Q: What chemical problem does this site pose for a binder?

A: It mixes greasy and charged side chains with exposed strand backbone, so a binder must cover nonpolar surface while accommodating polar groups. The target is a RelE/ParE family toxin from a Parabacteroides type II toxin-antitoxin system, and the binder is a nanobody. All structures and binding outcomes here are computed predictions, not measurements.

Q: These are the sequences, each numbered sequentially rather than by an antibody scheme.

Target: MNLIWHPLALDDLAQIIGYCRHNFGMQTAKRVRTKYRSDINLLKTQPYLGFVEPLLKDVGSLEYHSLIIDCTKVIYTIHPEYVYIHILWNCRRQPERLCSEIENRTFVSL

Starting nanobody: QVQLQESGGGLVQAGGSLRLSCAASGSTDDDEQRGWYRQAPGKQREFVAISHEKFNPYAGSVKGRFTISRDNAKNTVYLQMNSLEPEDTAVYYCNVFTNFTEYWGQGTQVTVSA

Predicted structure:
Amino acid sequence: MNLIWHPLALDDLAQIIGYCRHNFGMQTAKRVRTKYRSDINLLKTQPYLGFVEPLLKDVGSLEYHSLIIDCTKVIYTIHPEYVYIHILWNCRRQPERLCSEIENRTFVSL
Amino acid sequence: QVQLQESGGGLVQAGGSLRLSCAASGSTDDDEQRGWYRQAPGKQREFVAISHEKFNPYAGSVKGRFTISRDNAKNTVYLQMNSLEPEDTAVYYCNVFTNFTEYWGQGTQVTVSA
Repeated sequence: MNLIWHPLALDDLAQIIGYCRHNFGMQTAKRVRTKYRSDINLLKTQPYLGFVEPLLKDVGSLEYHSLIIDCTKVIYTIHPEYVYIHILWNCRRQPERLCSEIENRTFVSL
Repeated sequence: QVQLQESGGGLVQAGGSLRLSCAASGSTDDDEQRGWYRQAPGKQREFVAISHEKFNPYAGSVKGRFTISRDNAKNTVYLQMNSLEPEDTAVYYCNVFTNFTEYWGQGTQVTVSA
């Protein structure tokens, strides 16, 4: 099963890696990228590895799942032939803002 | 390392067509995602189209007018833009996401005159 990334989710990942590179150096950034790649790629064969995200229970008609990596929630949905990655959410942000951020992203057509 | 070369931008009258090309060089993985983005003067960069295998989502404002396609032999992604409107005027950027890394082209200007 392939992974499809929302364009803003690509930006989220770049910000996480960029933060690591800036504050901890290139070697740490490469290690963090490798960890994210390894953990997120598990969703290609184990899409139910994450839990159903309770904060998004009532958002639209989709069932949002959450995979936790360090202090990041990878918010995704499962479709017949692909997994769609919506957002990489920092767990330290106000949880009530997650709903509005997902809603702002869902009008990008798939 | 991936390097991107966009081409095909220019000036066109409203209702006209252009085809943008983005040639990539370097290594990609099997699960790469490519896309086109655009930035109009004074506006934020916005998503236009994505290509990932058979899945080609489009921004609502361009759906039905723009078509993304790929030539794997040339390692090139195309954006066919039909029925162009002055509101499509922007710098168009190619993007490649591979091995959890984003790569960007330098952009190509598209200008649509009334």

Where does the binder sit?

A: Its CDR1 and CDR2 meet the target strand from Asn2 to Trp5, its framework covers target Pro7, and its CDR3 lies against the target's helices. Each mutant is compared with the current lead, initially this design.

Q: Is F55W+Y58D+N95G likely to improve, impair or maintain binding?

A: It likely maintains predicted binding, so the lead stays. In CDR2, Trp55 covers target Ile4 and Tyr82 as Phe55 does. Binder Tyr58 and Asn95 only graze target Ser109 and Leu10, respectively, and their replacements make no lasting contact. Binder Glu53 also loses its hydrogen bond to target Asn2.

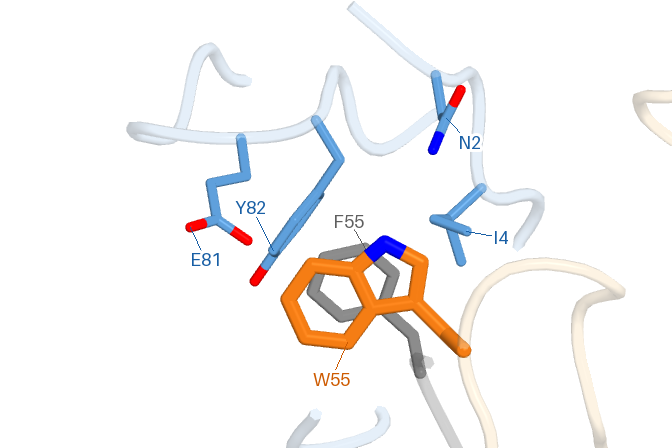
F55W beside target Asn2, Ile4, Glu81 and Tyr82, with the old side chain gray, the new one orange and target residues blue. The close-ups each come from a single predicted structure, whose polar contacts are dashed; only those that persist from model to model count as bonds in the text.

Q: What does E32D+H52A+E53V do to affinity?

A: It raises predicted affinity, and this mutant becomes the current lead. In CDR2, Ala52 keeps target Ile4 but gives up His52's contact with target Asn2 and hydrogen bond to the target's Leu3 backbone. Val53 rests against Asn2, where Glu53 made a hydrogen bond. Position 32 in CDR1 has no stable contact either way, and binder Asp31 loses its salt bridge to target Lys44. Nonpolar side chains may be cheaper to bury here, but no mutation is isolated.

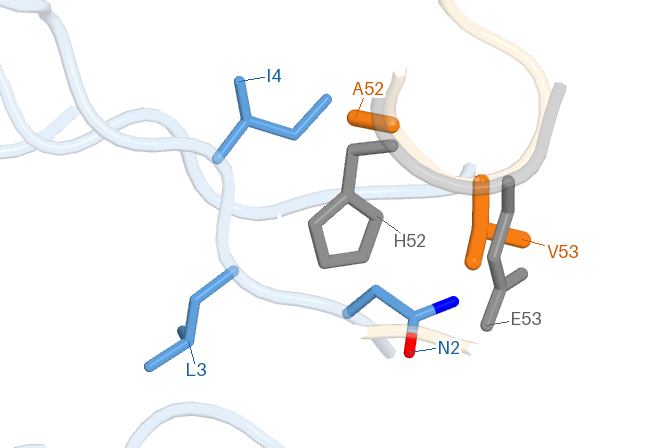
H52A and E53V beside target Asn2, Leu3 and Ile4.

Q: Which way does binding move with F55Y+F97G+E102H?

A: Sharply downward in the prediction, with no reliable binding pose. In the lead, Phe55 touches target Ile4, Tyr82 and Leu110, while in CDR3 Phe97 lies against target Trp5, Leu10 and Leu13, and Glu102 against Leu10. Glycine removes the ring at 97, a plausible cause, though the other mutations may contribute.

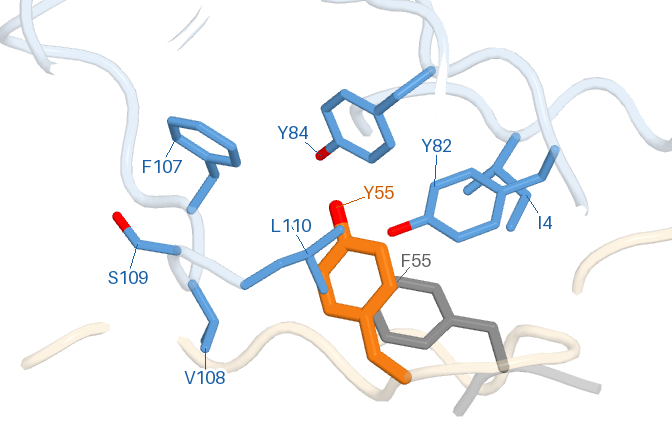
F55Y near target Ile4, Tyr82 and Leu110.

Q: How does I50M+V53T+F97G affect affinity?

A: Predicted affinity decreases greatly, and the binder has no clear placement. Methionine alters binder Ile50's fit on target Pro7, and threonine adds a hydroxyl beside target Asn2. The recurrence of Gly97 points toward the missing ring without proving it responsible.

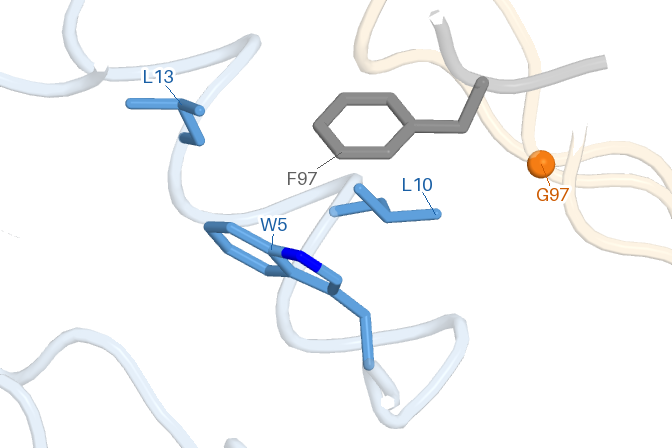
F97G beside target Trp5, Leu10 and Leu13.

Q: Does F97Y tend to improve or spoil binding?

A: It is predicted to spoil it badly, leaving no dependable pose. Tyrosine adds just a hydroxyl to binder Phe97. The nonpolar patch of target Trp5, Leu10 and Leu13 may offer that group neither room nor a hydrogen-bond partner.

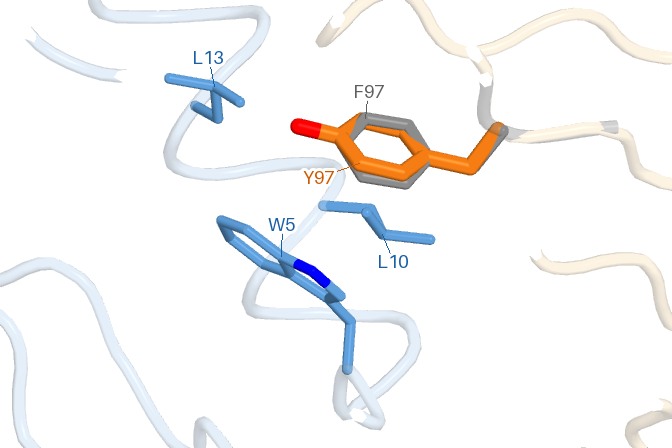
F97Y beside target Trp5, Leu10 and Leu13.

Q: If D31V+F55K+F100I were the only difference from the current lead, would binding stay the same?

A: No, it is expected to fall steeply, with the pose uncertain. Binder Asp31 only brushes target Asn2, but Lys55 brings charge to a largely nonpolar contact. Isoleucine replaces CDR3's Phe100, which nestles among target Trp5, Leu13, Arg33, Tyr36, Arg37, Ile40 and Asn41. Either change could be costly.

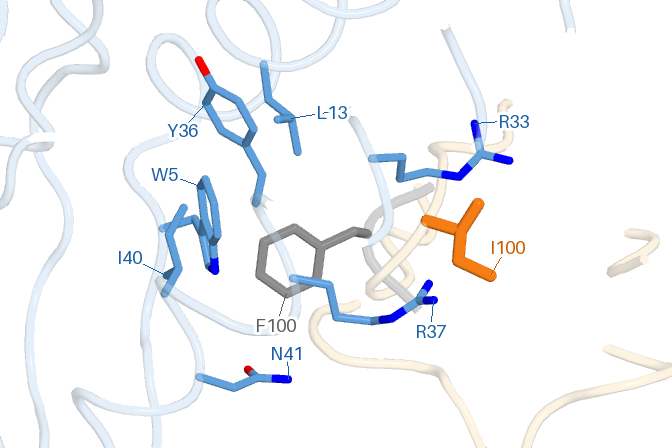
F100I laid onto the earlier design's pose, among target Trp5, Leu13, Tyr36, Arg37 and Ile40.

Q: What is your estimate for Q33G+F97Y?

A: It likely impairs binding severely, and no convincing complex is predicted. Glycine removes CDR1's Gln33 side chain, which lies against target Trp5 and hydrogen-bonds to its backbone. F97Y is already this damaging alone, so glycine's share is unknown.

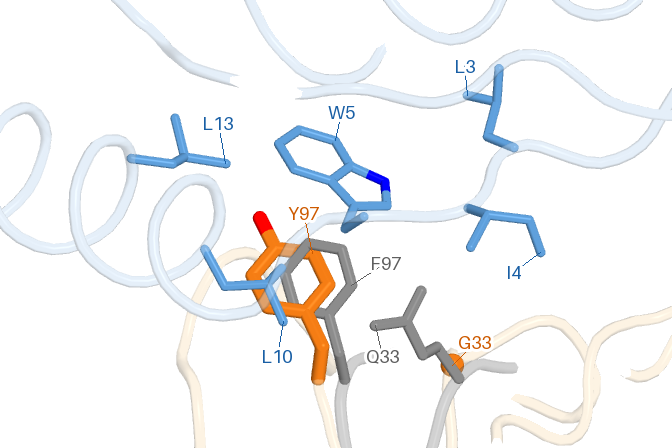
F97Y and Q33G near target Ile4, Trp5, Leu10 and Leu13.

Q: What does F100L do to affinity?

A: It lowers predicted affinity drastically, and the pose becomes unreliable. Leucine is hydrophobic but smaller, and lacks binder Phe100's flat face. The pocket between target Trp5 and the helix carrying Tyr36 and Ile40 seems to require shape as well as greasiness.

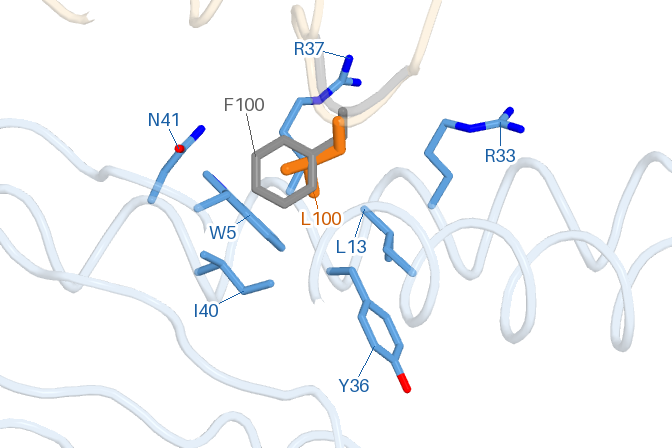
F100L among target Trp5, Leu13, Tyr36, Arg37 and Ile40.

Q: In which direction does F97L take binding?

A: Far downward, by prediction, without a settled pose. Leucine keeps binder position 97 nonpolar, yet may not span target Trp5, Leu10 and Leu13. Together with the glycine and tyrosine mutants, this suggests a close fit to phenylalanine.

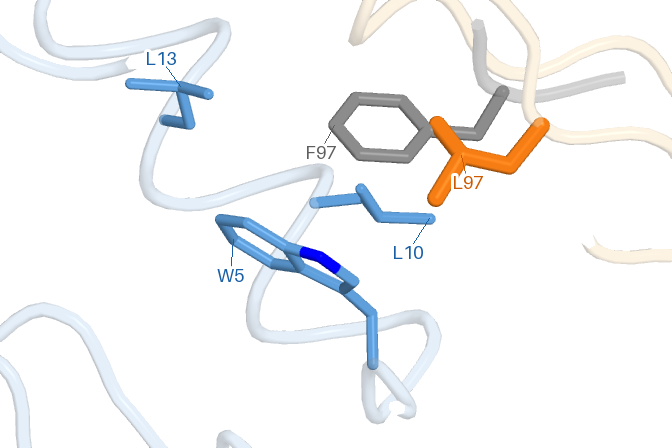
F97L beside target Trp5, Leu10 and Leu13.

Q: Evaluate the effect of Q33I.

A: Computed affinity decreases sharply, and no pose is trustworthy. Isoleucine's side chain cannot make binder Gln33's hydrogen bond to the target's Trp5 backbone, and its branching may fit poorly. This spot appears to need a polar partner.

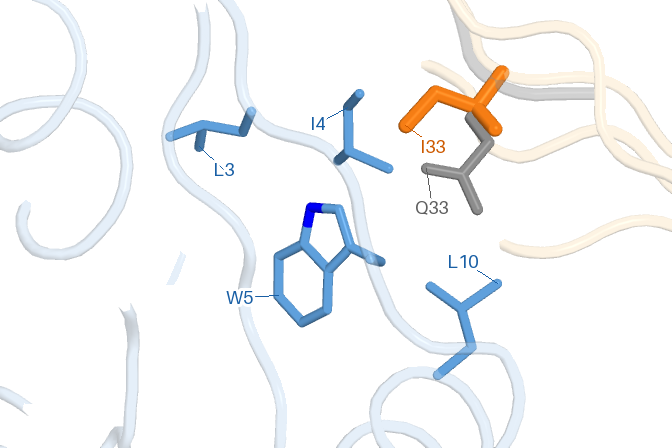
Q33I laid onto the earlier design's pose, near target Leu3, Ile4, Trp5 and Leu10.

Q: Does E102Q tend to help or harm binding?

A: It is predicted to help, and this mutant becomes the current lead. Binder Glu102 puts a negative charge near target Asp11. Neutral Gln102 still rests on target Leu10, and now hydrogen-bonds to both its backbone and Asp11. The gain probably comes from trading repulsion for hydrogen bonds at almost the same size.

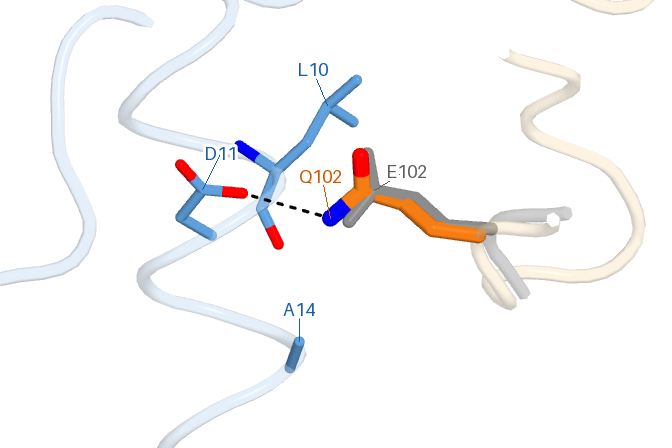
E102Q beside target Leu10, Asp11 and Ala14.

Q: With N56M+F97M+F100Y as the only difference, would binding hold?

A: No, predicted binding drops greatly, and the binder shifts. Its Met97 keeps target Trp5 and Leu10 but exchanges Leu13 for Pro7. Its Tyr100 hydrogen-bonds to target Asn41 but loses Arg33, Tyr36 and Ile40. Binder Phe47 and Ile50 leave Pro7, and position 56 makes no lasting contact either way. New contacts apparently fail to offset the lost fit, though the mutations' effects cannot be separated.

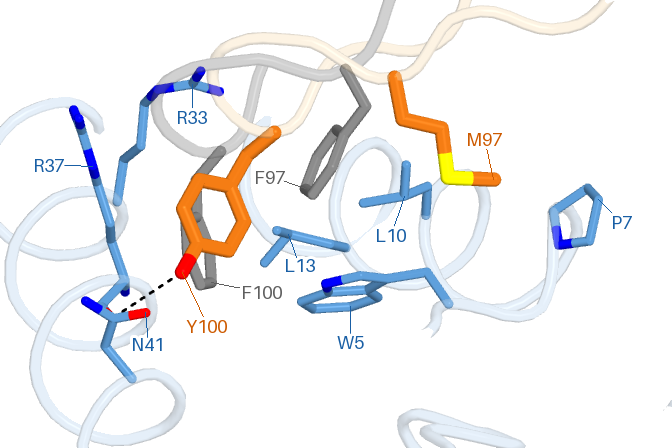
F100Y and F97M near target Trp5, Pro7, Leu10, Leu13, Arg37 and Asn41.

Q: Would you expect F55L+P57L to improve, impair or maintain binding?

A: It is expected to maintain it, so the lead is unchanged. In CDR2, Leu55 keeps target Ile4 and Tyr82 but loses Leu110. Leu57 retains Pro57's contact with Leu110 and adds target Tyr84, while binder Lys63 also reaches Leu110. This edge seems to accept several hydrophobic shapes.

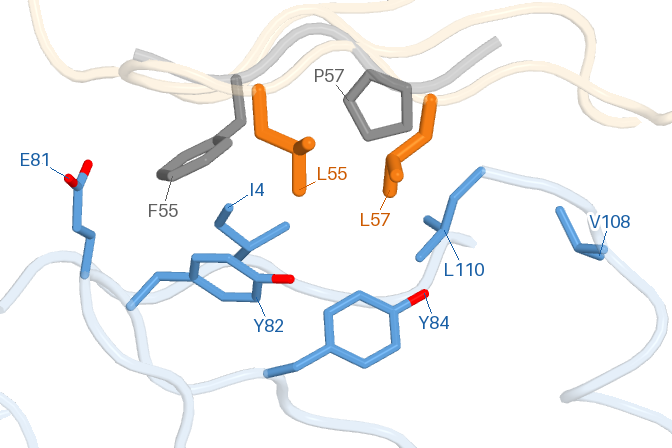
F55L and P57L near target Ile4, Tyr82, Tyr84 and Leu110.

Q: What happens to affinity with V53A+F97Y+Q102L?

A: Predicted affinity falls a long way, with no credible pose. Alanine shortens the side chain facing target Asn2, and leucine cannot form binder Gln102's hydrogen bonds. F97Y could explain the loss by itself.

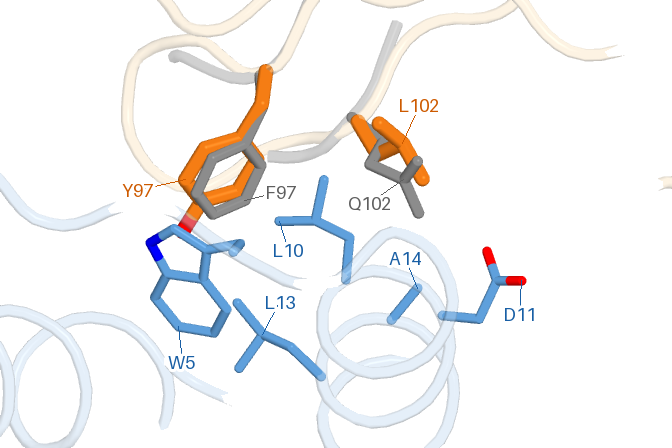
F97Y and Q102L near target Trp5, Leu10, Asp11 and Leu13.

Q: Which way does I50K+F100H+Q102T move binding?

A: Steeply downward in the model, which leaves the pose unresolved. Lysine puts charge by target Pro7, histidine is smaller and more polar than binder Phe100, and threonine may not reach Gln102's partners. Any of these could contribute.

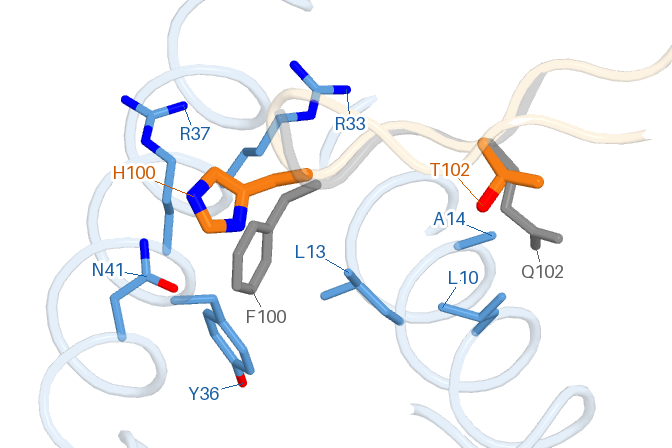
F100H and Q102T laid onto the earlier design's pose, near target Leu10, Leu13, Tyr36 and Arg37.

Q: What is the effect of D31E+K54P on affinity?

A: Predicted affinity increases, and this mutant becomes the current lead. In CDR1, Glu31 just grazes target Asn2, where Asp31 has no stable contact. In CDR2, Lys54's salt bridge to target Glu81 gives way to Pro54 resting on target Tyr82, while binder Pro57 loses target Leu110. Proline may stiffen the loop, but the contacts do not clearly explain the gain, and neither mutation is isolated.

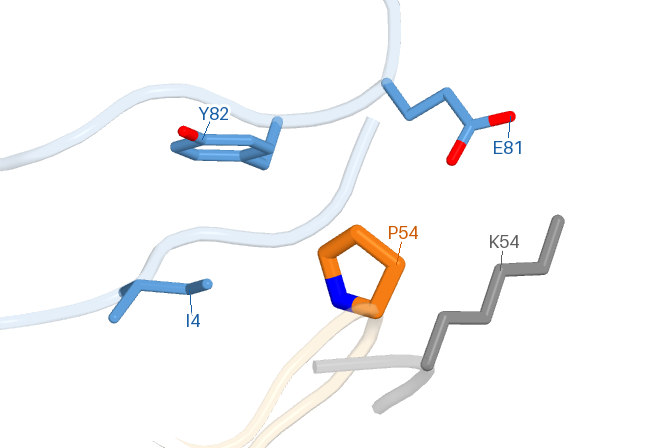
K54P beside target Ile4, Glu81 and Tyr82.

Q: Which design is best overall?

A: This last lead, which carries D31E+E32D+H52A+E53V+K54P+E102Q. It has a confidently modelled interface and far better predicted binding than the start.

Final nanobody: QVQLQESGGGLVQAGGSLRLSCAASGSTDDEDQRGWYRQAPGKQREFVAISAVPFNPYAGSVKGRFTISRDNAKNTVYLQMNSLEPEDTAVYYCNVFTNFTQYWGQGTQVTVSA

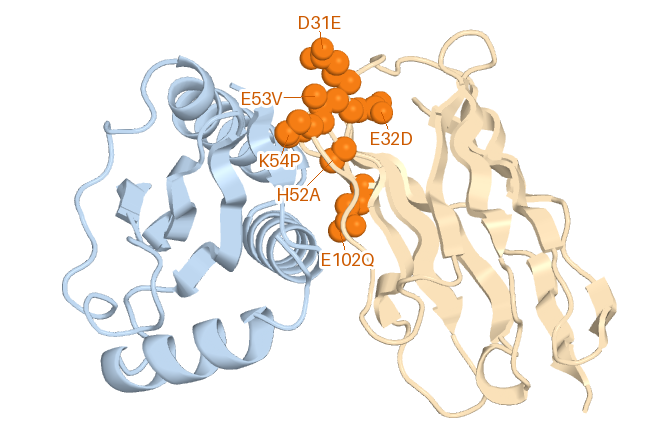
The final complex, with the target pale blue, the binder pale orange and side chains that differ from the start as orange spheres.

Q: What does this target want from a binder?

A: The predictions favor phenylalanine at binder position 97, against target Trp5, Leu10 and Leu13, and at 100, in the neighboring pocket. They favor glutamine at 33 for the target's Trp5 backbone, and at 102 for its Leu10 backbone and Asp11.

Around this core, binder Tyr37, Phe47 and Ile50 cover target Pro7, and Asn99 and Thr101 hydrogen-bond to target Arg37 and Arg33, respectively, though none is varied alone. Along target Asn2, Ile4 and Tyr82, the best design has compact nonpolar residues at 52 to 54, and position 55 appears to accept phenylalanine, tryptophan or leucine.

The predictions argue against replacing Phe97 or Phe100, even conservatively, removing Gln33's amide, or placing negative charge beside target Asp11.